User: A phenylalanine amid a helix rich in aromatic residues marks the binding site on this target, a beta-ketoacyl synthase N-terminal domain-containing protein from Pasteurellaceae.

The target sequence: MEVIAEFQVTEQLDDKTLRQRLKELGVDARRLSRFTQLALLGALNLREFVNGESAVYLGSNFNSPSKFYKMFNNLLQEHLPSPLDFMANINNAAVFQIAQSLDLQGAGIFLALEKHEMAKLFDLAELDLAPNQTALIGWVFEHPQQHQQDESCWWVVRGL

The starting minibinder: SILAEAEAVMAKLRAVVAKIEADPKDEDLKELARLMIELAKLLQFMKAQDPKMFKEFKKNNPDDLKRIQKVFKEHQDSDAIDEVFSQ

Structure prediction before any mutation:
């Protein structure tokens, strides 16, 4: 598996400016969470490196026991992974919106992990991707108080 | 294998849940939270890579999964569990 492109959102953007940037990219973000908007801004800047068969792998952490409990319950639900594997939580909505905006048919996966564990998400993609299949891999973090600490870091990888 | 790792974590979870049900101590509540996070990471990976294995794990551990979730929910507001999720 090789990394063929990367992009990092480096600007501090308030909610209004973020929505305007997404509108310029063809996305109406008025009903989307800030987390989803940060994810889209990063991923859409890599659109030229993906196609309809591409997958999406998104990582972020959980910062509360109640959010973790909800994620754990949803994880145990009886349904198979699909190209748009949608779990009922905010972070899965981001994967869905990226796939919709880029017309992607590949797997859509969200993993709750720490930033230093992103290698596990790359390992998952390496095991999962078919030869020459591309994927977006992203780390998105919405800081609860300080938008300058928000992160949206993205890579495009290709299976061997 | 990832199934073997998840079963090992589940065994540790059974032990710590039994202690908490008898007498909830901060050290055991922290261990519960850490083990559940570890299990969640393993199960996310398992579900993504091998859905049949994930279904088998759930089928083999249905009552224990409900039990650990119930104990976590009962104590999720504790300072001990909150400390594990802080920062």
């Amino acid at each position: 598996m090789e990394v063929i492109a990367e992009f990092q959102v480096t600007e501090q953007l308030d909610d209004k400016t973020l929505r305007q940037r997404l509108k310029e990219l063809g996305v109406d973000a008025r009903r989307l969470s800030r987390f989803t908007q940060l994810a889209l801004l990063g991923a859409l800047n890599l659109r030229e490196f993906v196609n309809g068969e591409s997958a999406v792998y998104l990582g972020s952490n959980f910062n509360s026991p109640s959010k973790f409990y909800k994620m754990f319950n949803n994880l145990l639900q009886e349904h198979l992974p699909s190209p748009l594997d949608f779990m009922a939580n905010i972070n899965n909505a981001a994967v869905f919106q990226i796939a919709q905006s880029l017309d992607l048919q590949g797997a859509g996966i969200f993993l709750a992990l720490e930033k230093h564990e992103m290698a596990k998400l790359f390992d998952l993609a390496e095991l999962d991707l078919a030869p020459n299949q591309t994927a977006l891999i992203g780390w998105v973090f919405e800081h609860p108080q300080q938008h300058q600490q928000d992160e949206s870091c993205w890579w495009v990888v290709r299976g061997l | 294998s990832i199934l073997a790792e998840a079963e090992a974590v589940m065994a540790k979870l059974r032990a710590v849940v039994a202690k908490i049900e008898a007498d909830p101590k901060d050290e055991d509540l922290k261990e519960l939270a850490r083990l559940m996070i570890e299990l969640a990471k393993l199960l996310q990976f398992m579900k993504a890579q091998d859905p049949k294995m994930f279904k088998e794990f759930k089928k083999n551990n249905p009552d224990d999964l409900k039990r650990i979730q119930k104990v976590f929910k009962e104590h999720q507001d504790s300072d001990a569990i909150d400390e594990v999720f802080s920062q």

How do they fit together?

Model: That residue is target Phe72, which lies with Phe68 and Leu75 against the binder's second and third helices. Every structure and binding effect described here is calculated, not measured. Each variant is compared with the parent, the best design up to that point.

User: Binder Gln69, in the third helix, packs on target Phe72 and hydrogen-bonds to Asn73. What does Q69R do?

Model: Predicted affinity is about the same, so the parent stays. Arginine keeps both interactions and also reaches target Leu76, apparently to little benefit.

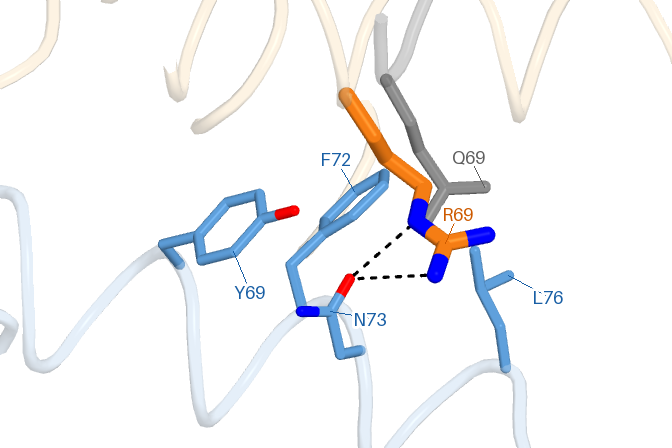
Q69R beside target Tyr69, Phe72, Asn73 and Leu76, with the old side chain gray, the new one orange and the target's residues blue. Only one of the repeated predictions is pictured each time, with dashes for its possible hydrogen bonds; some don't hold up in repeat predictions, and the text doesn't count them.

User: Binder Ala40, in the second helix, touches target Phe68 and Phe72. What about A40F?

Model: The modelled interaction gets stronger, and this variant becomes the parent. The ring keeps those partners and adds target Phe62, Met71, Leu75 and Ala112, while binder Lys41 gains Phe62. Phenylalanine probably fills a hydrophobic hollow that alanine leaves mostly empty.

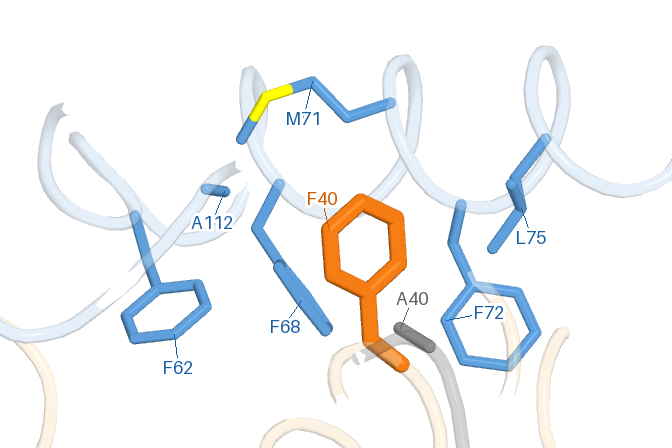
A40F among target Phe62, Phe68, Met71, Phe72, Leu75 and Ala112.

User: One turn along, binder Gln44 packs on target Leu75, Leu111 and Ala112, and hydrogen-bonds to the Ala112 backbone. And Q44F?

Model: It is predicted to bind worse and is set aside. The ring reaches target Pro83, Met87 and Leu124 but cannot make the hydrogen bond. Binder Phe40 also loses Ala112, and Lys41 loses Phe62, suggesting that the bulk disturbs neighbouring packing.

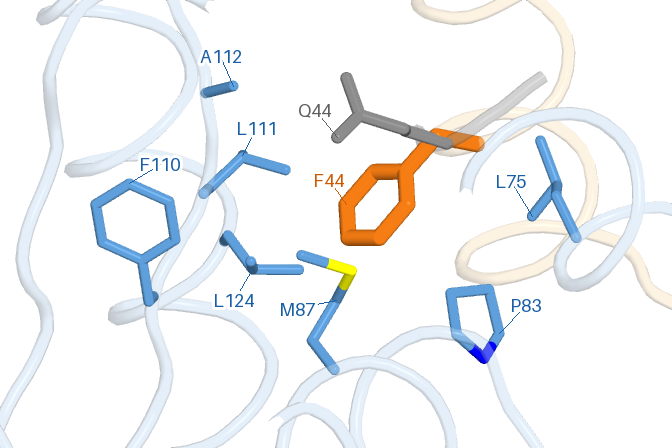
Q44F with target Leu75, Pro83, Met87, Leu111, Ala112 and Leu124.

User: Binder Lys41 lies against target Phe62 and Glu117, forming salt bridges with Glu114 and Glu117. How does K41T fare?

Model: Predicted affinity falls, so lysine stays. Threonine only grazes target Ala112, Glu117 and Lys120, and binder Gln44 loses its packing on Ala112. This acidic patch seems to need lysine's reach and positive charge.

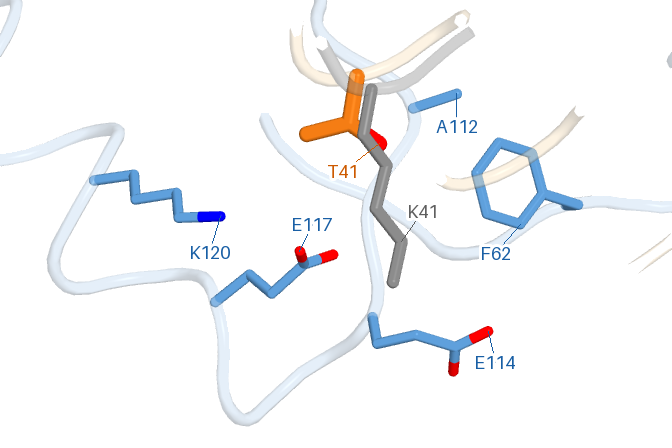
K41T near target Phe62, Glu114, Glu117 and Lys120.

User: Binder Pro62, in the third helix, has no lasting target contact. What comes of P62A?

Model: The modelled interaction is essentially unchanged, as is the parent. Alanine also stays clear of the target. Binder Leu65 gains target Leu76 while binder Lys47 loses its hydrogen bond to the Leu75 backbone, shifts that may offset each other.

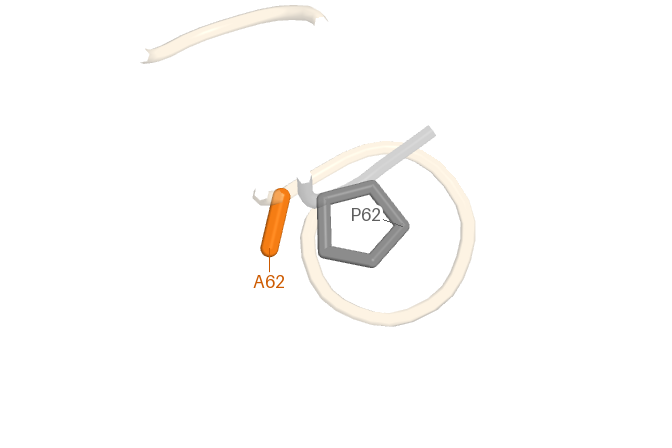
P62A, with no target residue close enough to draw.

User: Consider Q44N/A48L/Q76N. In the binder, Gln44 bonds to the target Ala112 backbone, Ala48 touches target Leu124, and the loop residue Gln76 rests on target Ser66.

Model: The combination is predicted to destabilize the complex and is dropped. Asn44 keeps target Leu75 but bonds to the Phe110 backbone instead. Leu48 merely brushes target Ile109 and Leu111, as Asn76 does Pro65 and Ser66. The shorter amides may reach poorly, though no single substitution can be blamed.

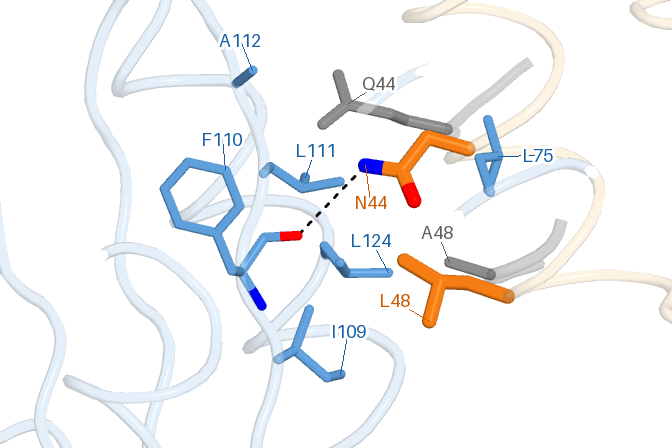
Q44N and A48L with target Leu75, Ile109, Phe110, Leu111, Ala112 and Leu124.

User: And V17T/A48L/Q69R? Binder Val17, in the first helix, has no steady target partner, Ala48 touches target Leu124, and Gln69 meets target Phe72 and Asn73.

Model: This is a better predicted binder, and all three substitutions enter the parent. Thr17 stays off the target, Leu48 packs on target Leu111, and Arg69 adds target Leu76, which binder Leu65 also contacts. Extra hydrophobic packing may help, but the credit cannot be divided: Q69R alone was neutral earlier, and A48L also appeared in a poorer variant.

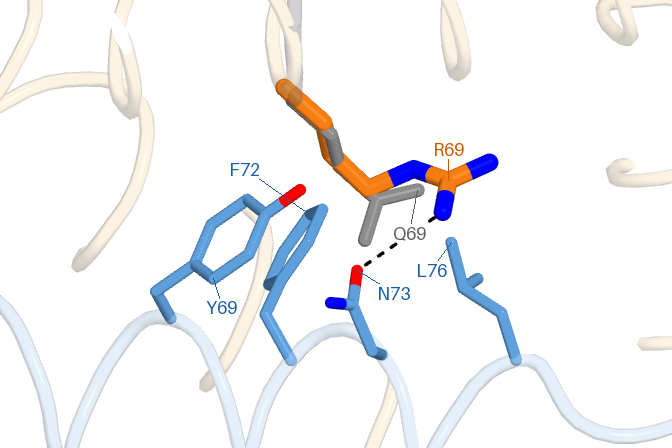
Q69R, one of this variant's substitutions, beside target Tyr69, Phe72, Asn73 and Leu76.

User: Binder Asp23 sits in a loop off the interface. Does D23E matter?

Model: Predicted affinity holds level, and aspartate stays. Glutamate keeps the charge and likewise finds no target partner.

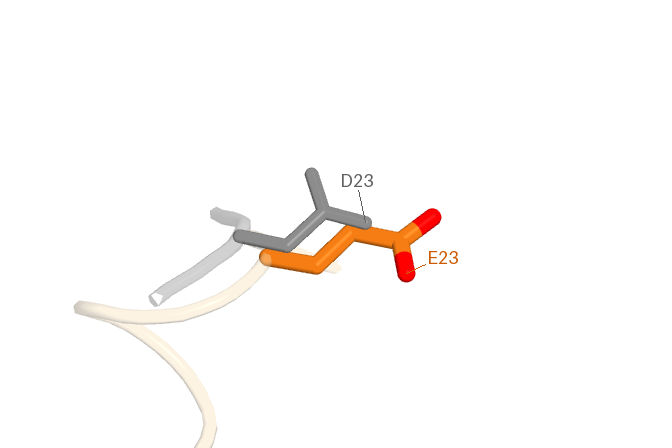
D23E, with no target residue near enough to show.

User: Binder Lys55, in the third helix, just skims target Glu78. What happens with K55E?

Model: It is predicted to bind about equally well and is not carried forward. Glutamate packs on and hydrogen-bonds to target His79, but binder Lys58 loses its salt bridge with Glu78. One polar interaction seems to replace another.

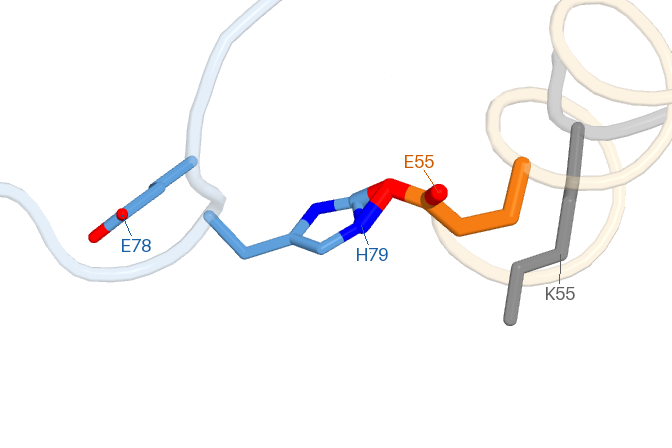
K55E beside target Glu78 and His79.

User: Binder Ala15, in the first helix, makes no regular target contact. What about A15V?

Model: The modelled interaction hardly moves, so the parent stands. Valine remains off the interface, and a new contact between binder Phe45 and target Leu113 brings no evident gain.

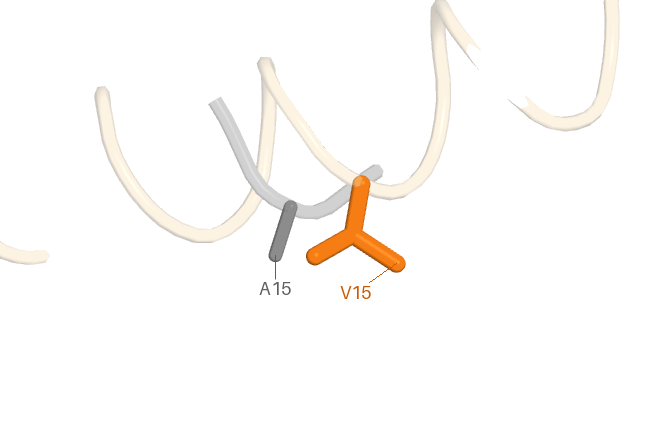
A15V, with no target residue within drawing range.

User: Binder Asp26, at the start of the second helix, also lacks a steady target contact. And D26P?

Model: The substitution is predicted to stabilize the complex and joins the parent. Proline has no lasting target partner either, so contacts do not explain this. Proline often suits a helix's first turn, and it might steady the helix that carries Phe40, Lys41 and Gln44.

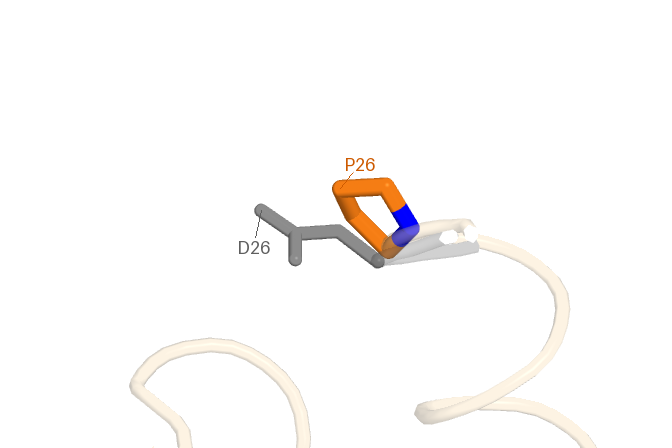
D26P, with no target residue close enough to appear.

User: What does M36Q/F40L/F72Y do? Binder Met36 packs on target Phe68 and Phe72, Phe40 fills the hollow beside them, and the binder's own Phe72 lies on target Pro65, Phe68 and Tyr69.

Model: The modelled interaction gets weaker, and the parent is kept. Gln36 retains its partners, and Tyr72 adds a hydrogen bond to the target Pro65 backbone. Leu40, however, loses target Phe62, Leu75 and Ala112. An underfilled hollow is a plausible cause, as is a polar glutamine against aromatic rings, but these effects are not separated.

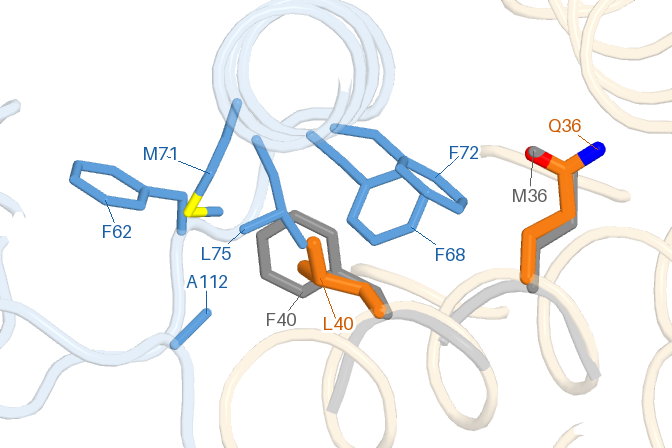
F40L and M36Q among target Phe62, Phe68, Met71, Phe72, Leu75 and Ala112.

User: How about F72I alone, replacing that binder ring on target Pro65, Phe68 and Tyr69?

Model: The result is a poorer predicted binder, so phenylalanine stays. Isoleucine keeps only target Tyr69, while binder Leu65 and Gln76 lose target Leu76 and Ser66, respectively. A branched side chain probably cannot span this surface as a flat ring does.

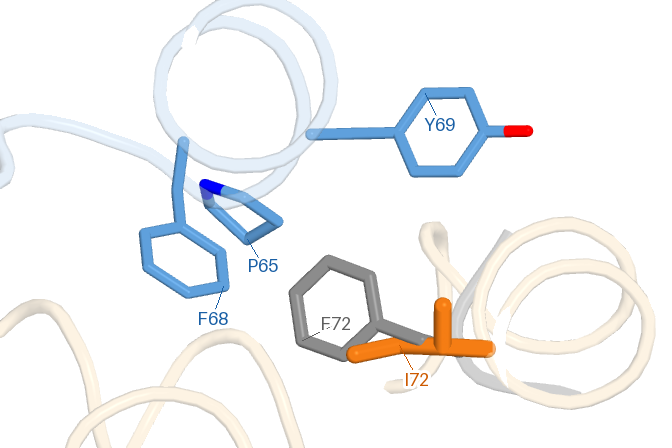
F72I against target Pro65, Phe68 and Tyr69.

User: Binder Gln76 rests on target Ser66 from its loop. What follows from Q76M?

Model: Predicted affinity falls sharply, and the variant is discarded. It cannot be placed reliably on the target, so its contacts are unknown. A polar residue may suit this edge or the loop's shape, but the modest original contact does not explain so large an effect.

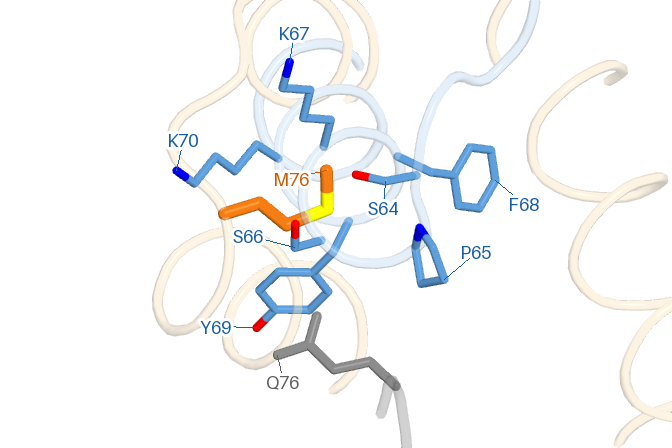
Q76M, laid onto the parent's pose, near target Ser64, Pro65, Ser66, Phe68 and Tyr69.

User: Binder Phe45, in the second helix, packs on target Leu111 and Lys120. What about F45M?

Model: Predicted binding is much the same, and the parent stays. Methionine only brushes target Leu111, which suggests that the ring's packing contributes little.

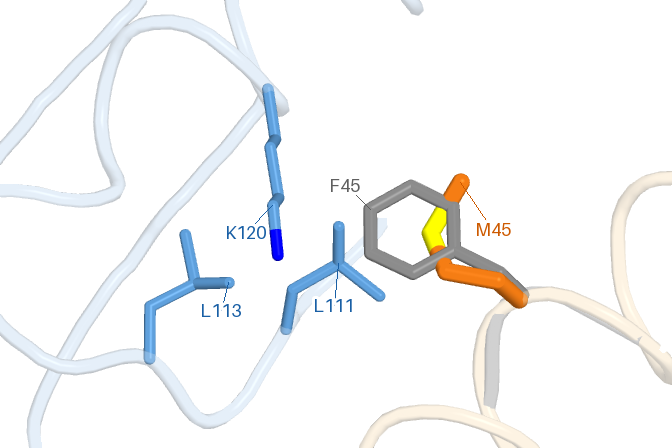
F45M near target Leu111, Leu113 and Lys120.

User: Which design comes out best?

Model: The one carrying V17T/D26P/A40F/A48L/Q69R. It is predicted to bind far better than the start, with a confidently modelled interface.

Its sequence: SILAEAEAVMAKLRAVTAKIEADPKPEDLKELARLMIELFKLLQFMKLQDPKMFKEFKKNNPDDLKRIRKVFKEHQDSDAIDEVFSQ

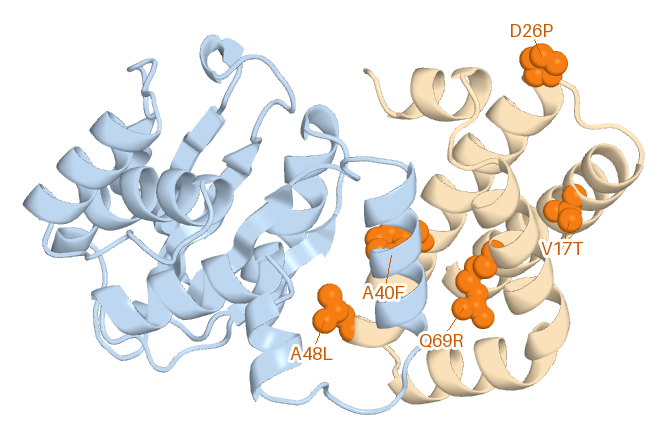
The whole final complex, with the target pale blue, the binder pale orange and the side chains that differ from the start as orange spheres.

User: What does this target want from a binder?

Model: The predictions favor broad hydrophobic cover of target Phe68, Phe72 and their neighbours. Phenylalanine at binder position 40 fills the central hollow, flanked by Met36, Ile37 and Leu39, while an aromatic ring at binder position 72 spans target Pro65, Phe68 and Tyr69.

Around that core, they favor a long, positive side chain at binder position 41 for target Glu117, glutamine at 44 for the target Ala112 backbone, and glutamine at 76 beside target Ser66. Proline at binder position 26 helps from outside the interface, whereas Thr17, Leu48 and Arg69 are supported only as a group.

The changes to avoid, by these predictions, are shrinking the binder's rings at 40 and 72, losing the reach and charge of Lys41, forcing a bulky ring into 44, and putting methionine at 76.